A binder at this site had to cover nonpolar side chains, including a bulky tryptophan, while supplying hydrogen-bond partners for exposed backbone in neighboring strands and helices. The target was an alpha fucosidase A-like C-terminal domain-containing protein from Actinomycetes. All structures and outcomes here were computed, and none was measured.

Target sequence: MGGPAAALEMILYSRPGVIELLPALPRAWAAKGSVRGIGARGGFEVDLSWRDGKAYAATVRSVGGTATELRAGDFRKRLTLKAGQTVTVRIP

Starting minibinder: DPNYVYLTIVGSDDDDAAGKLTEDEIKKIIKAVRIDDSNIKKGVVSMRLTERQLDRFLELVLAALAN

The two are predicted to dock like this:
């Protein structure tokens, strides 16, 4: 049983109104990778891809949520979605 | 499938031993977590797992890297 600070939060941290990508990605995995289908609080499902320790793309799909702020490092973007809508975000 | 997460990790040829797990170490972790659907070939690890399994997988990875 995972505790309140689950290891999964190294890949994606979320709370209502916020989705933060890769807040603590292990260095061993920084070269390149992806995860698809990870749940985010507020009613979202997320795919994300990274290279060189930084997320470069994310897809956010509403599973009931309508608003959140996507964060990656210093990048911030407010997303407003209709239920069931999918948005793809490129991260500079 | 809504119950599953798909993880893909591409390894680096960087030989920083303190920050890298071998394929054998990753296989042991996959077995310990009981992940049924995985593929490891030449620097690419992919797997289908639940979020609970992902959380456990990451815990064991961190523990292994701390050694």
């Amino acid at each position: 049983m995972g505790g309140p600070a689950a290891a999964l939060e190294m890949i994606l941290y979320s709370r209502p109104g916020v989705i933060e990508l890769l807040p603590a990605l292990p260095r061993a995995w920084a070269a390149k990778g992806s995860v698809r289908g990870i749940g985010a609080r507020g009613g979202f499902e997320v795919d994300l891809s990274w290279r060189d320790g930084k997320a470069y793309a994310a897809t956010v799909r509403s599973v009931g949520g309508t608003a959140t702020e996507l964060r990656a490092g210093d990048f911030r973007k407010r997303l407003t979605l209709k239920a069931g809508q999918t948005v793809t975000v490129r991260i500079p | 499938d809504p119950n599953y997460v798909y993880l893909t990790i591409v390894g680096s040829d960087d030989d920083d031993a303190a920050g890298k797990l071998t394929e054998d170490e990753i296989k042991k972790i996959i077995k310990a977590v009981r992940i049924d659907d995985s593929n490891i070939k030449k620097g690419v690890v992919s797997m289908r797992l639940t979020e609970r399994q992902l959380d456990r997988f990451l815990e064991l990875v961190l523990a292994a890297l701390a050694n």

In the starting design, the binder's first strand paired with the target strand through backbone hydrogen bonds: Tyr6 to target Arg36, Thr8 to Ser34, and Val10 to Lys32. Binder Ile9 rested against target Trp29 and Trp50, while the binder's second helix covered target Ala7, Leu8, Met10, Ala28 and Trp29. Each mutant was made from and compared with the best design so far, called the template.

## Mutant 1: position 65

When introduced into the binder, L65E had no appreciable effect on predicted binding. Leu65, in the second helix, had leaned on target Ala28, whereas glutamate hydrogen-bonded to that residue's backbone. Binder Leu58 also shifted from target Met10 toward Pro26. The polar bond may simply have repaid the lost nonpolar contact, and the template stayed unchanged.

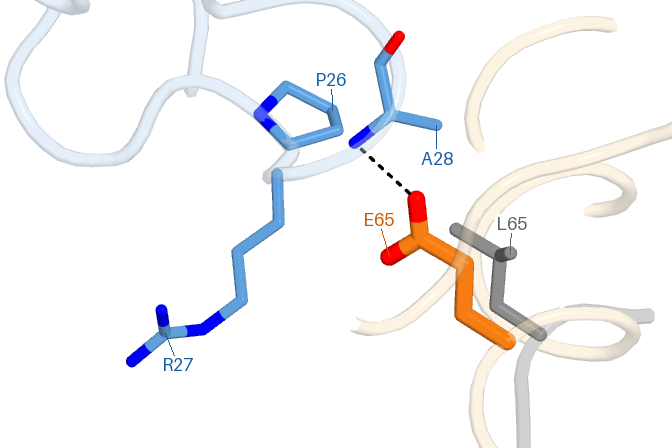
L65E near target Pro26, Arg27 and Ala28, with the old side chain gray, the new one orange and target residues blue. Dashes in these pictures mark polar contacts in a single prediction; the discussion ignores those that don't recur across predictions.

## Mutant 2: positions 4, 5 and 7

Y4E+V5L+L7I was modeled next, and it appeared to impair binding. Loop residue 4 remained peripheral. In the strand, Leu5 gained packing against target Gly37 and Ile38, and Ile7 against Val35. However, binder Ile9 lost target Trp50, Phe57 lost Trp29, and Leu65 lost Ala28. The local gains plausibly came at the expense of the overall fit.

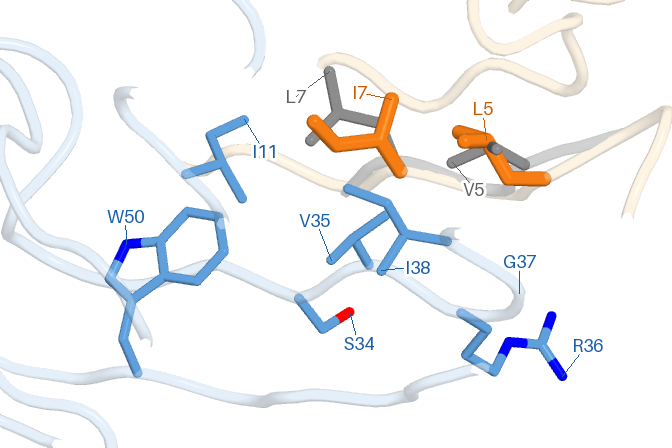
V5L and L7I beside target residues including Val35, Gly37 and Ile38.

## Mutant 3: position 16

The D16S mutant was predicted to bind as tightly as the template. Asp16, in a binder loop, had only grazed target Arg27, and serine made no lasting contact. The negative charge apparently contributed little.

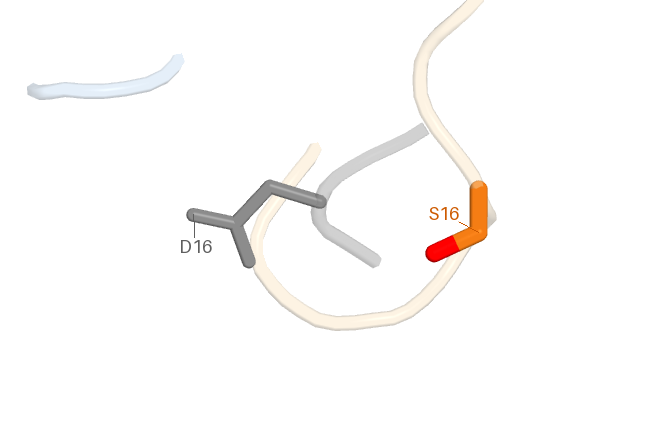
D16S, with the old binder overlaid on the new pose and no target residue near enough to draw.

## Mutant 4: position 52

Introducing R52K made no real difference to predicted binding. This second-helix position kept its positive charge, and neither side chain engaged the target consistently.

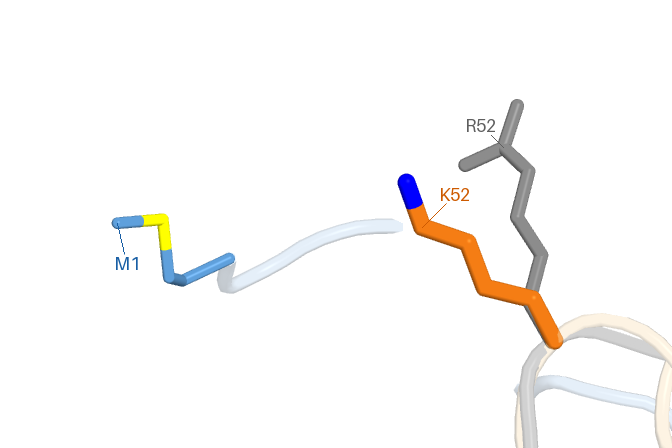
R52K, shown with target Met1.

## Mutant 5: positions 6, 7 and 51

In the model, Y6F+L7Y+E51M appeared to impair binding severely. Binder Tyr6 had lain against target Arg36, Leu7 had brushed Val35 and Trp50, and helix residue Glu51 had hydrogen-bonded to the backbone of Gly39. The mutant could not be placed reliably on the target. Crowding by the larger Tyr7 was one possible cause, but the substitutions were not separated.

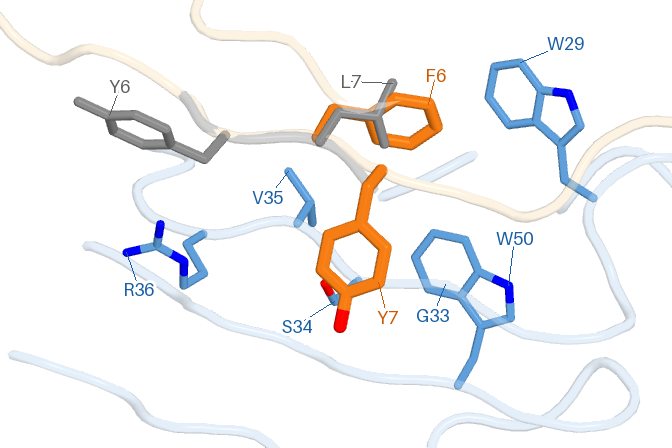
L7Y and Y6F overlaid on the earlier design's pose, near target Trp29, Val35, Arg36 and Trp50.

## Mutant 6: positions 4, 51 and 59

Y4A+E51D+E59Y gave a binder of about the same predicted affinity as the template. Binder positions 4 and 59 stayed marginal, while the shorter Asp51 no longer reached target Gly39. Binder Asp55 lost its bond to target Leu8, and Leu65 moved from Ala28 to Pro26. New packing of binder Leu54 on target Ile38 and Leu62 on Ala7 may have compensated.

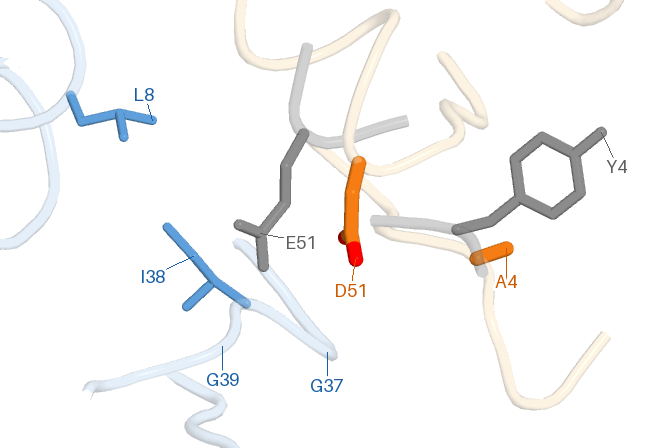
E51D and Y4A with target Leu8, Gly37, Ile38 and Gly39.

## Mutant 7: position 4

On its own, Y4P had no notable effect on computed binding. Like tyrosine, proline only skimmed target Arg36 and Gly37, suggesting that this binder loop needed no aromatic ring.

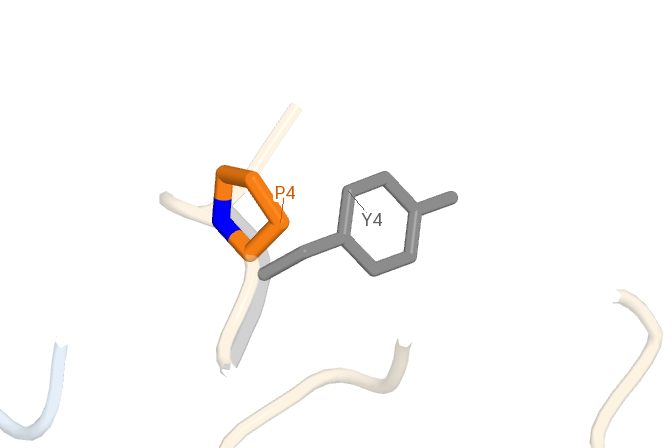
Y4P, with no target residue close enough to show.

## Mutant 8: positions 9, 55 and 58

Modeling I9H+D55T+L58I indicated a large loss of binding. On the binder strand, His9 kept contact with target Trp29 and bonded to the backbone of Ala28, but lost Trp50. In the helix, Thr55 touched target Pro4 and gave up aspartate's backbone bonds to Ala7 and Leu8, while Ile58 exchanged Leu8 and Met10 for Ile11.

A carboxylate suits the free backbone NH groups near the start of a helix, and polar histidine is a poor substitute for isoleucine against tryptophans. Either substitution could have been costly.

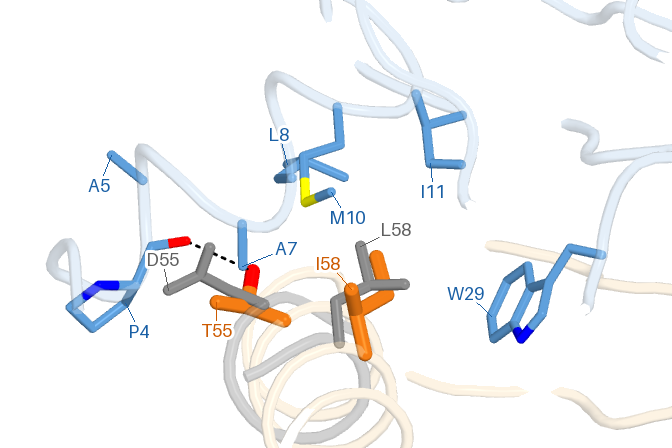
L58I and D55T among target residues including Pro4, Ala7, Leu8 and Ile11.

## Mutant 9: positions 4, 58 and 65

With Y4K+L58M+L65I, the binder was predicted to be as tight as the template. Binder Lys4 formed a salt bridge with target Glu45, and Met58 traded target Leu8 and Met10 for Ile11 and Pro26. Binder Leu62 also reached Pro26. Meanwhile, Ile65 drew back from target Ala28 and Ile9 lost Trp50, perhaps canceling those gains.

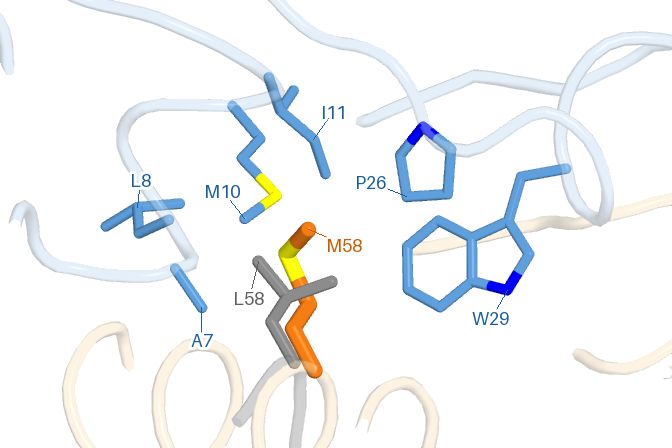
L58M with target Ala7, Leu8, Met10, Ile11, Pro26 and Trp29.

## Mutant 10: position 12

Placing S12T in the binder had essentially no effect on predicted binding. The loop serine's faint contact with target Ala31 disappeared, and binder Lys20 came to rest on target Ala28. Both changes lay at the rim of the site.

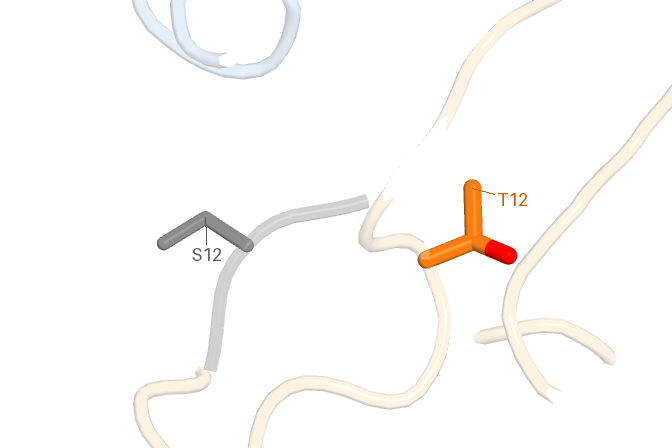
S12T, with the old binder overlaid on the new pose and no target residue within drawing range.

## Mutant 11: position 58

L58I was modeled alone, and it appeared to enhance binding. At the center of the binder's helical face, isoleucine retained target Ala7 and Trp29 and replaced contacts to Leu8 and Met10 with one to Ile11. Binder Leu62 gained target Pro26. Because Met58 had made similar contacts without a net benefit in mutant 9, the branched shape may have mattered, although that mutant carried other substitutions. L58I became part of the template.

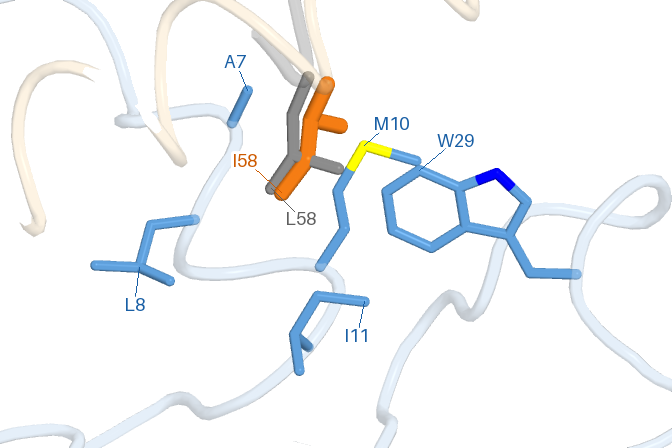
L58I with target Ala7, Leu8, Met10, Ile11 and Trp29.

## Mutant 12: position 8

The T8E mutant matched the new template in predicted affinity. Binder residue 8 held target Ser34 through its backbone, which glutamate could do equally well. Binder Ile58 lost target Ile11 at no evident cost, so that contact alone was unlikely to explain isoleucine's advantage.

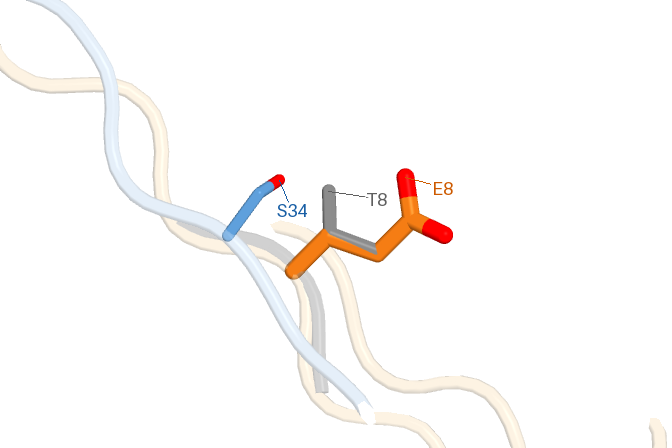
T8E beside target Ser34.

## Mutant 13: positions 8, 61 and 65

When introduced together, T8K+V61T+L65E improved predicted binding. Binder Lys8 preserved the pairing with target Ser34, and helix residue Thr61 lay against Trp29 as valine had. Where Leu65 had touched only target Ala28, Glu65 packed along Pro26, Arg27 and Ala28 and hydrogen-bonded to the backbone of the last two. Binder Leu21 also gained target Ala28, and Ile58 gained Leu8.

Glutamate plausibly capped the start of this short target helix. Yet L65E alone had been neutral in the starting design, so the credit belonged to the combination. All three substitutions entered the template.

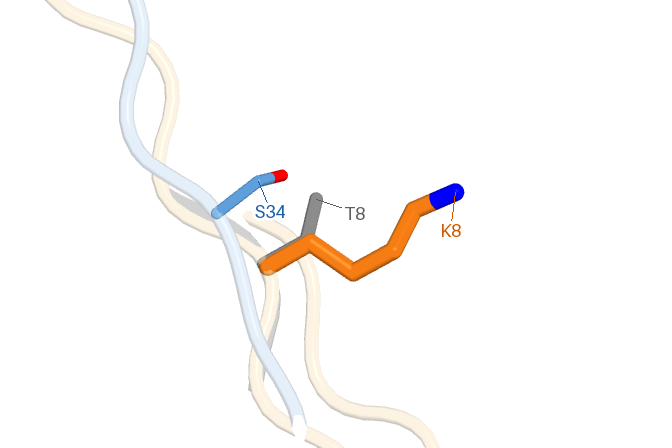
T8K beside target Ser34.

## Mutant 14: positions 8, 9 and 12

As modeled, K8E+I9H+S12P appeared to weaken binding greatly. Binder Glu8 kept its pairing and added a salt bridge to target Arg36, but His9 lost both tryptophans and only brushed Lys32. Pro12 made no stable contact, and binder Val10 lost its backbone bond to target Lys32. Since Glu8 had been tolerated earlier, His9 or Pro12 seemed likelier to have loosened the strand.

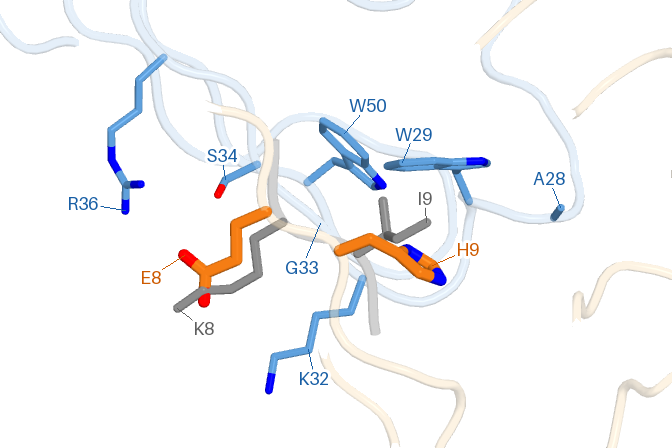
I9H and K8E near target residues including Trp29, Lys32, Arg36 and Trp50.

## Mutant 15: positions 7, 8 and 65

L7A+K8R+E65Q produced a much looser predicted binder than the template. Binder Leu7 had by then settled against target Trp29, which the small alanine failed to reach, and Ile9 lost Trp50. Arg8 maintained the strand pairing. Neutral Gln65 touched only target Ala28, without glutamate's backbone bonds. Poorer packing and a lost helix cap could both have contributed.

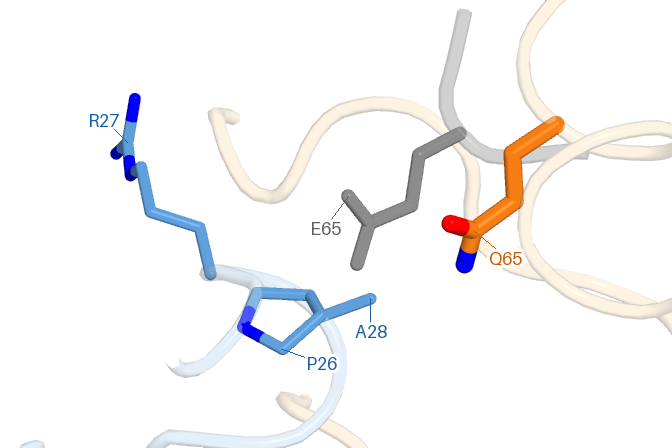
E65Q with target Pro26, Arg27 and Ala28.

## Mutant 16: positions 8, 9 and 57

Introducing K8E+I9H+F57Y sharply impaired predicted binding. No dependable bound arrangement emerged, so the new contacts were unknown. Binder Lys8 had paired with target Ser34, while Ile9 and helix residue Phe57 had both covered Trp29. Adding polar groups at both positions probably disfavored burial of that ring.

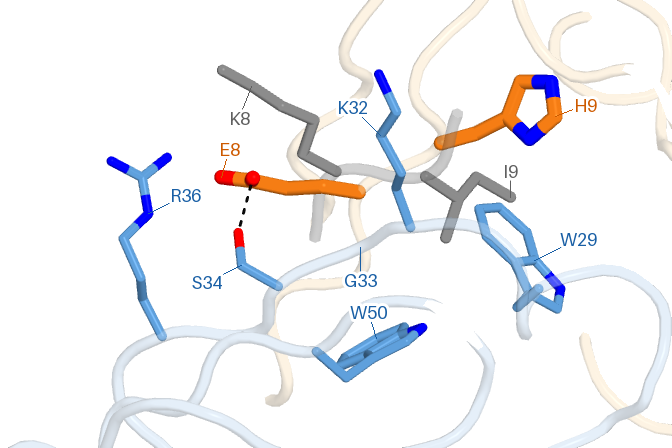
K8E and I9H with target residues including Trp29, Ser34, Arg36 and Trp50.

## Mutant 17: position 18

A18G was modeled and appeared to leave binding unaffected. This binder loop position barely reached target Arg27 with or without its methyl group, and the template was retained.

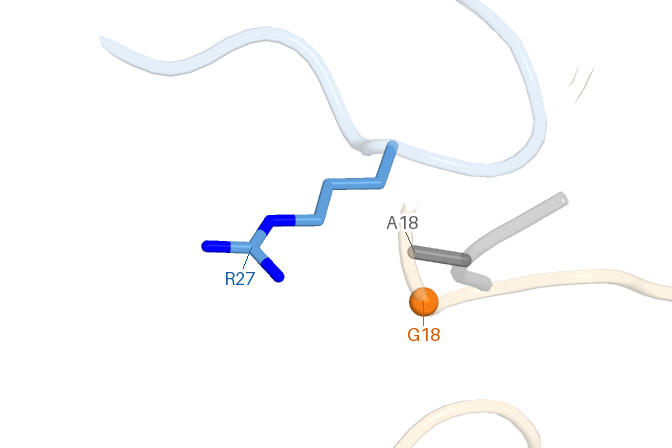
A18G near target Arg27.

## What the predictions favored

The best design was mutant 13, carrying T8K+L58I+V61T+L65E. It was predicted to bind better than the starting design, with a confidently modeled interface.

Final sequence: DPNYVYLKIVGSDDDDAAGKLTEDEIKKIIKAVRIDDSNIKKGVVSMRLTERQLDRFIELTLAAEAN

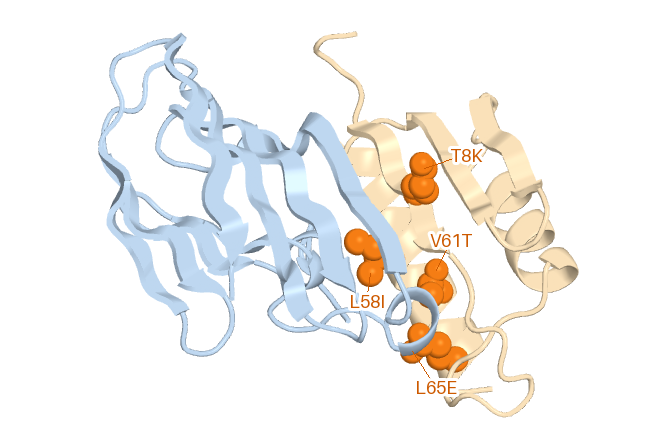
The final complex, with the target pale blue, the binder pale orange and side chains that differ from the start as orange spheres.

The predictions favored backbone pairing through binder positions 6, 8 and 10, with latitude in the side chain at 8. They favored nonpolar cover for the target's tryptophans from Leu7, Ile9 and Phe57, and isoleucine over leucine at 58. On either side of that core, the preferred design placed carboxylates against target backbone: Asp55 at Ala7 and Leu8, and Glu65 at Arg27 and Ala28, the latter in company with Lys8 and Thr61. Binder positions 4, 12, 16, 18 and 52 offered little with the single substitutions tried.

The changes to avoid were seen only in combinations: histidine at 9, any tested replacement of Leu7, threonine at 55 and glutamine at 65. In these models, extra contacts at the edge did not rescue a design that had lost its hold on Trp29 and Trp50.